Shaping a minibinder against a bacteriophage minor capsid protein

The target is a minor capsid protein, or possibly one domain of it, from an unclassified Caudoviricetes bacteriophage: MLASSSEKADLDRLMLIWSNRFPGIPENVDLIKYEYFAAKTVGMALSSVQGAVITKKYICGGYQAKYSFEIHYQIAPPGKSDDTRLKAVEVLNKFADWAQMQRPDIGEGRRALRVETSAFASYLGATSDQYEDYMVPLKLIYEVNI

The starting design is a 70-residue minibinder: QMSRARIERQLHGAEIMIDLLEKMLAEAERAKDGGKGKKKGRRKRRRRRAELAEIKAYRKYLKKQRKKQQ

Modelled complex:
Amino acid sequence: MLASSSEKADLDRLMLIWSNRFPGIPENVDLIKYEYFAAKTVGMALSSVQGAVITKKYICGGYQAKYSFEIHYQIAPPGKSDDTRLKAVEVLNKFADWAQMQRPDIGEGRRALRVETSAFASYLGATSDQYEDYMVPLKLIYEVNI
Amino acid sequence: QMSRARIERQLHGAEIMIDLLEKMLAEAERAKDGGKGKKKGRRKRRRRRAELAEIKAYRKYLKKQRKKQQ
Repeated sequence: MLASSSEKADLDRLMLIWSNRFPGIPENVDLIKYEYFAAKTVGMALSSVQGAVITKKYICGGYQAKYSFEIHYQIAPPGKSDDTRLKAVEVLNKFADWAQMQRPDIGEGRRALRVETSAFASYLGATSDQYEDYMVPLKLIYEVNI
Repeated sequence: QMSRARIERQLHGAEIMIDLLEKMLAEAERAKDGGKGKKKGRRKRRRRRAELAEIKAYRKYLKKQRKKQQ
């Protein structure tokens, strides 16, 4: 069962703001953006296609839910060196480590329980101009009170 | 020519980015009240203000496109 579209919109906004507190954002990236970039761009983005799913309902009307999101890091064509590939993976894994120690502020009436990851950062694919996209999947486990 | 659904997705993304940039600029303004900011900090704030202005202009364009499809 999906949470409301307004709840998803709130979480998109608040989790983007929260993700930009990550101290390991590379200088050449500057900030994590919402969704993907145009081709031929180096940068990081937060994406949440699946949105928020209610996982447990409480007797008094509150619920526990899961907000699934991904952090992407797109790099310029790496040429012959693996250094930029390794750095992209390292940054994303550091994000996941940092995120799992956090309790994001997700607004009134919601409480973050934990952030989890199901996988290490991995290569997702290349763009039409040979820019490479790397990704780490995460989920926020949270509660909503009545 | 954009579809209605694409216009709404792009408006959602623009609103999220505007909120982020405004918050970052507000935090940076509070940080510089205590004295001299670094050159890097001043240049970063200028860049973020320019990006904010560009996204706000794009949001205005998108709202105009949405209205045309009414």

The site includes a helical stretch of the target carrying Ala9, Asp12, Arg13, Leu16, Ile17 and Asn20, and a loop carrying Asp30, Leu31, Lys33 and Tyr34. The binder's first helix lies against both, while its second forms salt bridges to the loop. All structures and outcomes here are model predictions, and experiments might show something different. Each trial alters the parent sequence, meaning the best design so far, and is judged against it.

Trial 1. Q: If I introduce Met17→Lys and Lys23→Leu, does predicted binding go down? A: Yes, it drops. On the binder's first helix, Met17 rests against target Lys33, and Lys23 against target Ile17. The variant cannot be placed reliably on the target, so its contacts are unknown. Repulsion between the new lysine and target Lys33 is one possible cause.

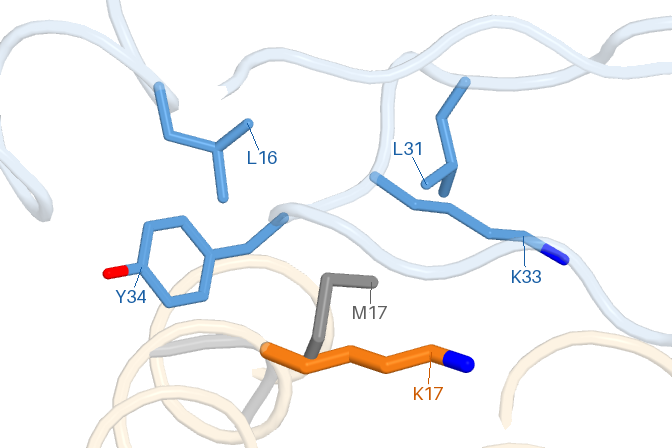
Met17→Lys near target Leu31, Lys33 and Tyr34, with the old side chain gray, the new one orange and target residues blue. The close-ups each come from a single predicted structure, whose polar contacts are dashed; the text counts only contacts that most of the models share.

Trial 2. Q: Good or bad for predicted binding: Lys23→Arg, Met24→Pro and Arg47→Lys? A: Bad. The original residues meet target Ile17, Leu31 and Asp30, respectively, and no dependable complex emerges once they change. Two mutations conserve charge, so suspicion falls on proline, which lacks a backbone hydrogen-bond donor and may disrupt the first helix.

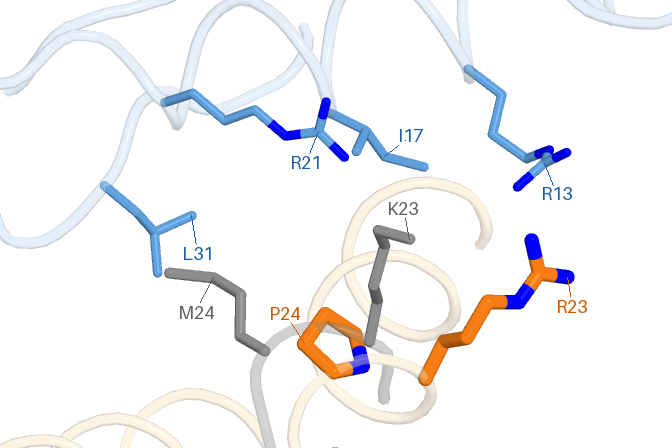
Lys23→Arg and Met24→Pro with target Arg13, Ile17, Arg21 and Leu31.

Trial 3. Q: Is Leu21→Ile with Lys44→Glu expected to be affinity-enhancing or affinity-reducing? A: Expected to be reducing. Binder Leu21 only grazes target Leu31, and Lys44 just reaches target Glu27 and Asp30. The variant's placement is uncertain, but glutamate could repel those acids, and isoleucine suits a helix less well than leucine.

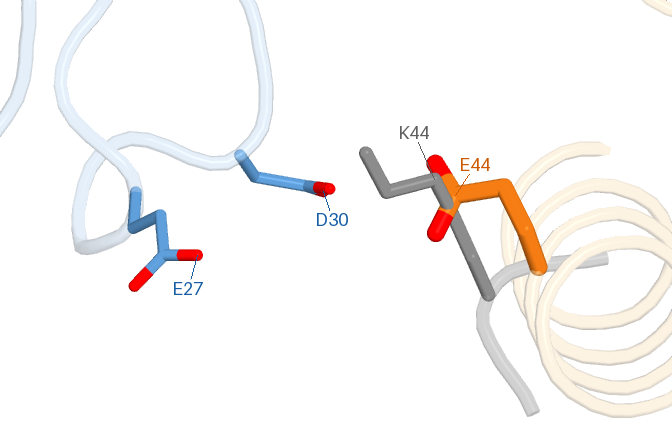
Lys44→Glu beside target Glu27 and Asp30.

Trial 4. Q: So if I introduce His12→Tyr and Asp19→Ala, does modelled binding go down? A: Yes, it falls. Binder His12 hydrogen-bonds to target Asp12 and Tyr34, while Asp19 forms a salt bridge with target Arg13. Alanine cannot keep that bridge, but without a trustworthy structure for the variant, neither mutation can be singled out.

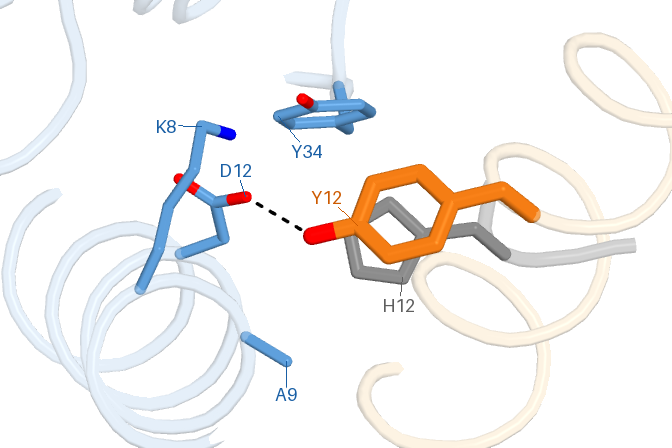
His12→Tyr among target Lys8, Ala9, Asp12 and Tyr34.

Trial 5. Q: Good or bad for computed binding: Met17→Gln and Arg48→Ser? A: Bad. In the parent sequence, Met17 touches target Lys33 and second-helix Arg48 pairs with target Asp30. The variant finds no clear binding position, perhaps because glutamine makes a greasy contact polar while serine gives up both reach and charge.

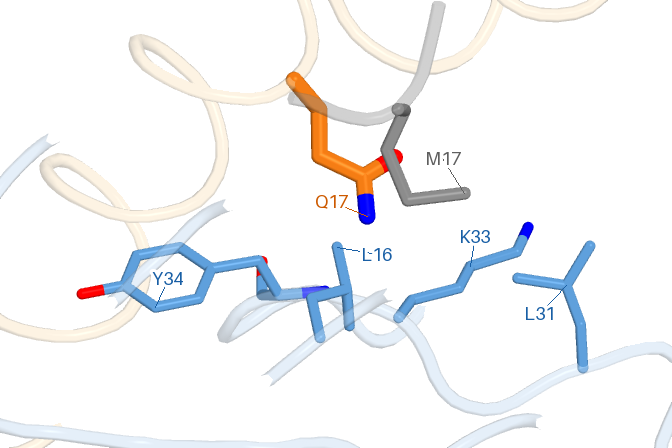
Met17→Gln near target Leu16, Leu31, Lys33 and Tyr34.

Trial 6. Q: Should we expect Ile16→Glu with Arg48→Val to enhance or reduce affinity? A: We expect a reduction. Binder Ile16 nestles among target Asp12, Arg13, Leu16 and Tyr34. No convincing complex is predicted for the variant. Partly burying an acid beside target Asp12 is plausibly costly, and valine cannot replace the salt bridge to target Asp30.

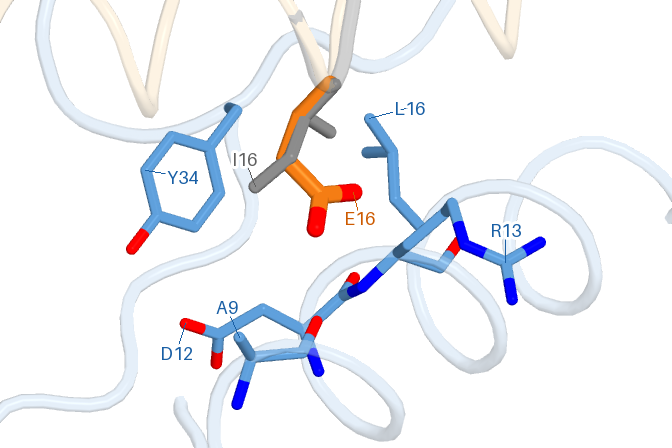
Ile16→Glu laid onto the parent sequence's pose, with target Asp12, Arg13, Leu16 and Tyr34.

Trial 7. Q: If I make Ile16→Phe and Leu21→Glu, does predicted binding weaken? A: Yes, it does. Phenylalanine keeps binder position 16 hydrophobic but may be too bulky between target Arg13 and Tyr34. Glutamate adds charge where binder Leu21 brushes target Leu31. Both explanations are tentative, since the new contacts cannot be established.

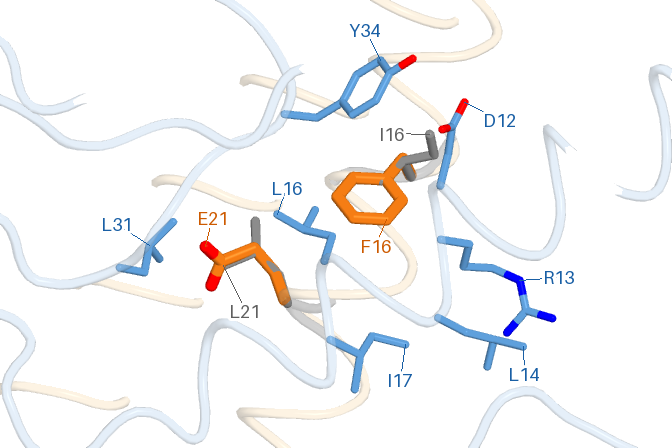
Ile16→Phe and Leu21→Glu overlaid on the parent sequence's pose, with target Arg13, Leu16, Leu31 and Tyr34.

Trial 8. Q: Good or bad for modelled binding: Leu20→Phe, Lys44→Tyr and Arg48→Pro? A: Bad. Binder Leu20 fits against target Leu16, Ile17 and Asn20, while Lys44 and Arg48 face target Asp30. How the variant docks is unresolved. Crowding by phenylalanine, lost positive charge and a proline in the second helix could each contribute.

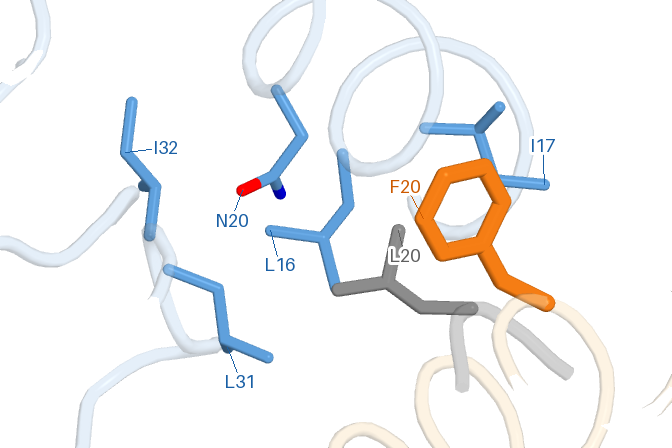
Leu20→Phe beside target Leu16, Ile17 and Asn20.

Trial 9. Q: Is His12→Tyr with Glu51→Met expected to be affinity-enhancing or affinity-reducing? A: Expected to be strongly enhancing, and this variant replaces the starting design as the parent sequence. Binder Tyr12 still touches target Ala9 and Tyr34, keeping the hydrogen bond to Asp12 but losing the one to Tyr34. Position 51 trades a salt bridge with target Lys33 for packing against Leu31, and binder Ile16 loses touch with target Leu16. Covering hydrophobic Leu31 may be worth more than the ion pair. Tyr12 also appears in unfavorable trial 4, so it guarantees no gain, and neither mutation is tested alone.

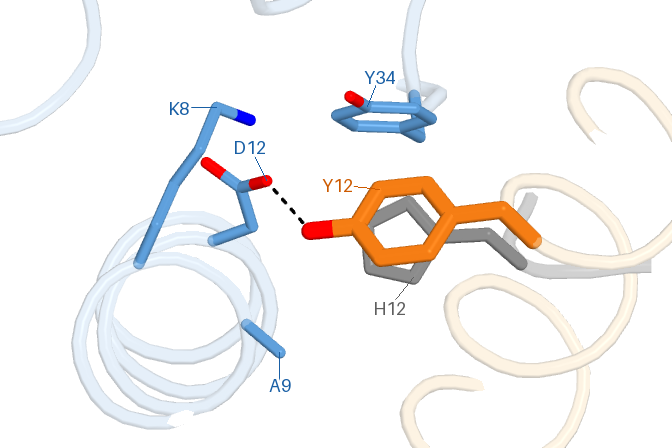
His12→Tyr with target Lys8, Ala9, Asp12 and Tyr34.

Trial 10. Q: So if I introduce Tyr12→His and Gly13→Ala, does computed binding go down? A: Yes, it drops. Histidine keeps the hydrogen bond to target Asp12, alanine leans on target Tyr34 where glycine hardly reaches it, and binder Ile16 regains target Leu16. These contacts do not explain the decline, which could reflect a preference for tyrosine, glycine or both.

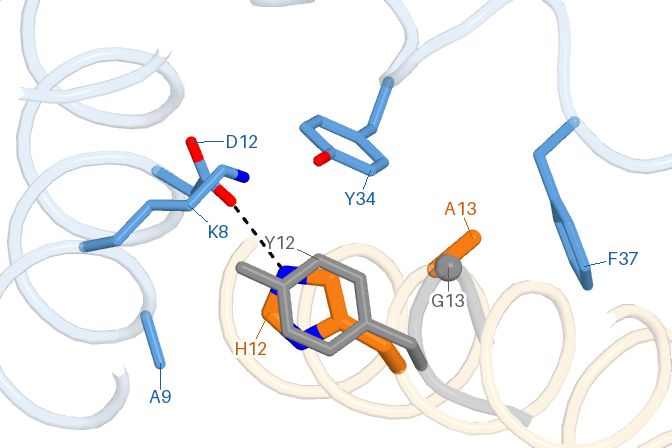
Tyr12→His and Gly13→Ala near target Ala9, Asp12, Tyr34 and Phe37.

Trial 11. Q: Good or bad for predicted binding: Ile16→Glu and Arg47→Tyr? A: Very bad. Binder Ile16 lies against target Arg13 and Tyr34, and Arg47 bridges to target Asp30. The variant has no reliable docked arrangement. As in trial 6, an acid at position 16 accompanies the loss of an arginine, so their costs cannot be separated.

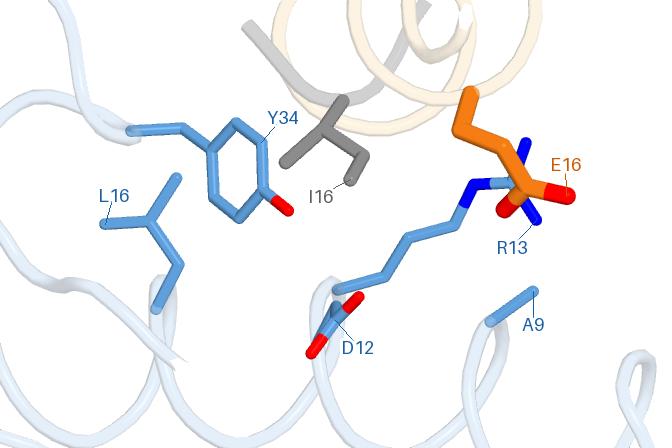
Ile16→Glu superimposed on the parent sequence's pose, with target Asp12, Arg13 and Tyr34.

Trial 12. Q: Are Gly13→Phe and Arg48→Tyr expected to enhance or reduce affinity? A: Expected to reduce it sharply. Binder Gly13 lies close to target Tyr34, and Arg48 holds both the side chain and backbone of target Asp30. The new geometry is uncertain, but a ring may not fit at position 13, and tyrosine forfeits the salt bridge.

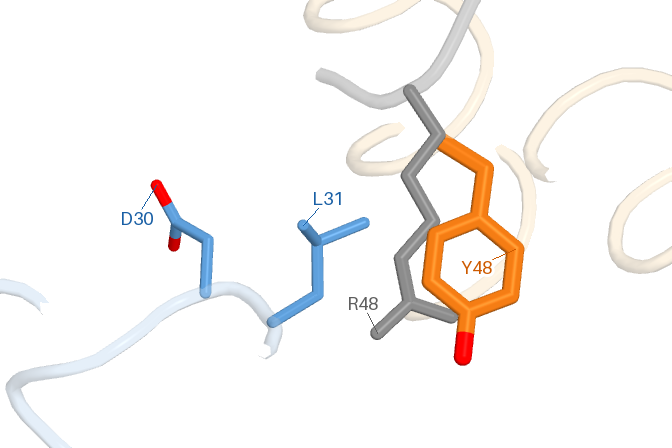
Arg48→Tyr beside target Asp30 and Leu31.

Trial 13. Q: If I introduce Ile16→Leu and Gly37→Asn, does modelled binding go down? A: No, it goes up, and both join the parent sequence. Leucine touches target Arg13 and Tyr34 just as isoleucine does, and binder loop position 37 has no lasting target contact either way. A salt bridge from binder Glu27 to target Arg21 even disappears. The contacts leave the gain unexplained, though leucine's greater helix propensity may help.

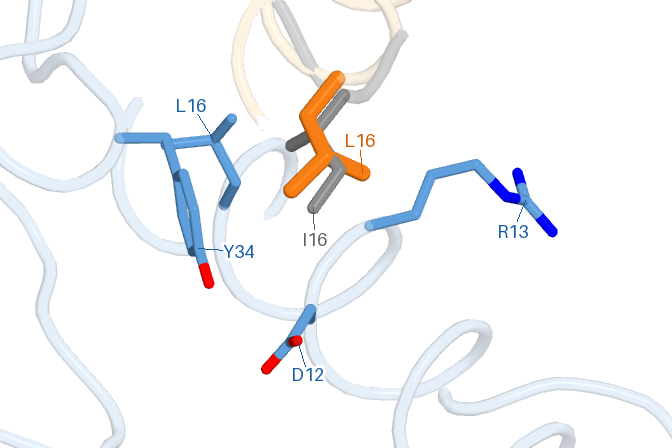
Ile16→Leu among target Asp12, Arg13, Leu16 and Tyr34.

Trial 14. Q: Good or bad for computed binding: Lys23→Tyr, Arg48→His and Lys56→Gln? A: Good, and all three are carried forward. Binder Tyr23 keeps the contact with target Ile17 while removing a positive charge near target Arg13. His48 gives up the salt bridge to target Asp30 but hydrogen-bonds to it and rests against it, while position 56 stays out of steady contact. Elsewhere, binder Leu16 gains target Asp12 and binder Met24 loses target Asn20. Relief of repulsion is a plausible reason, although no mutation is isolated.

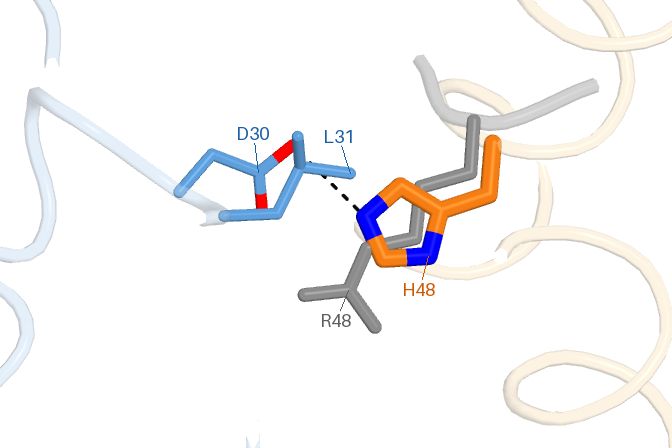
Arg48→His next to target Asp30 and Leu31.

Trial 15. Q: Is Arg9→Glu with Gln10→Tyr expected to be affinity-enhancing or affinity-reducing? A: Expected to be neither, so the parent sequence stays. Binder Arg9 has no persistent target partner, and Gln10 merely skims target Tyr36. Neither replacement engages the target steadily, which probably explains why even a charge reversal matters little.

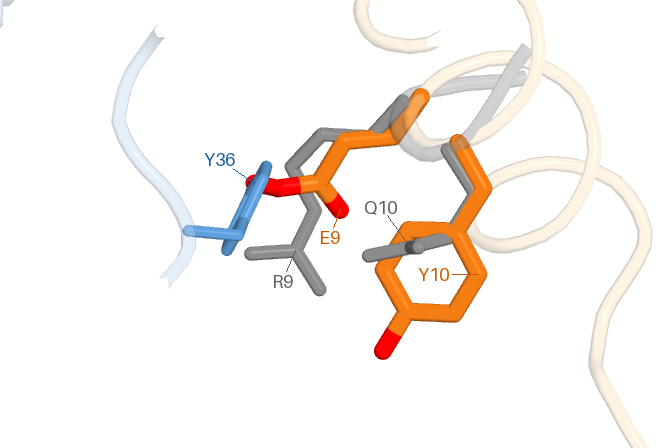
Arg9→Glu and Gln10→Tyr with target Tyr36.

Trial 16. Q: So if I introduce Gly13→Arg, Ala14→Tyr and Lys40→Arg, does predicted binding go down? A: Yes, steeply, and the binder sits differently. Position 13 leaves target Tyr34 for Ile25, Asp30 and Leu31, with hydrogen bonds to the backbone of Val29 and Asp30. Binder position 40 loses its salt bridge to target Glu27, and position 14 still lacks a steady partner. Arginine may be too large for the glycine's place, so the new contacts probably signal displacement.

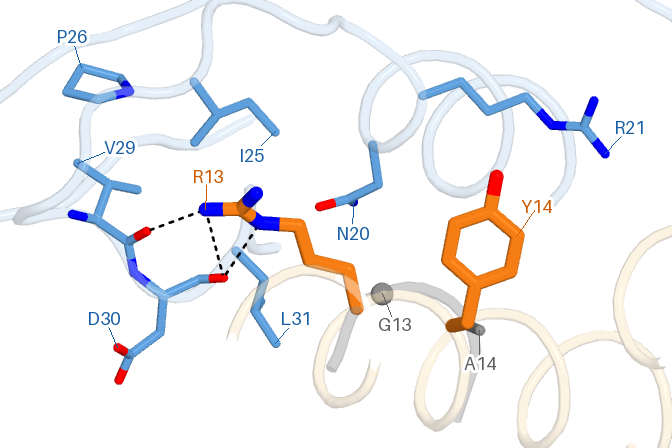
Gly13→Arg and Ala14→Tyr, with the old binder laid onto the new pose, near target Ile25, Val29, Asp30 and Leu31.

Trial 17. Q: Good or bad for modelled binding: Met24→Glu, Glu27→Met and Lys39→Ala in the binder? A: Neither good nor bad, and none is kept. Glu24 preserves the contact with target Leu31 and adds a salt bridge to target Arg21, while the other two positions remain unengaged. The new ion pair may only repay the cost of shedding water.

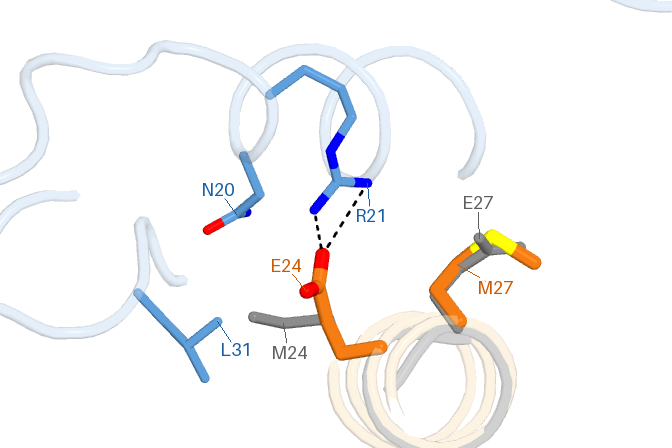
Met24→Glu and Glu27→Met with target Asn20, Arg21 and Leu31.

The best design comes from trial 14. It carries His12→Tyr, Ile16→Leu, Lys23→Tyr, Gly37→Asn, Arg48→His, Glu51→Met and Lys56→Gln, has a confidently modelled interface, and is predicted to bind far better than the start: QMSRARIERQLYGAELMIDLLEYMLAEAERAKDGGKNKKKGRRKRRRHRAMLAEIQAYRKYLKKQRKKQQ

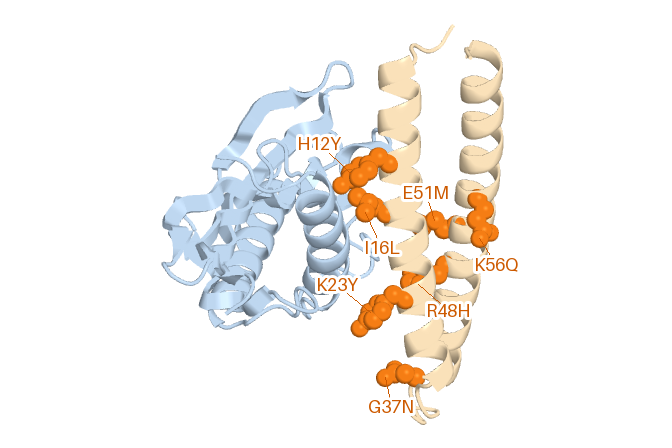
The final complex, with the target pale blue, the binder pale orange and side chains that differ from the start as orange spheres.

So what does this target want? The predictions favor a largely hydrophobic face on the binder's first helix. Tyr12 lies against target Ala9 and Tyr34 and hydrogen-bonds to Asp12. Binder Leu16 fits among target Asp12, Arg13 and Tyr34, and Met17 meets target Lys33, Tyr34 and Phe37. Leu20 and an uncharged Tyr23 cover target Ile17, with Asp19 beside target Arg13.

At the target's loop, they favor packing around Leu31, supplied by binder Met51 and Met24, though position 24 also tolerates glutamate. The loop's acids suit positive or hydrogen-bonding partners: binder Lys40 for Glu27, and Arg47 and His48 for Asp30.

The predictions argue against bulk in place of binder Gly13, glutamate or phenylalanine at 16, lysine or glutamine at 17, and proline in either helix. Each warning is an inference from combined mutations. An extra salt bridge or hydrogen bond is no assurance of better predicted binding.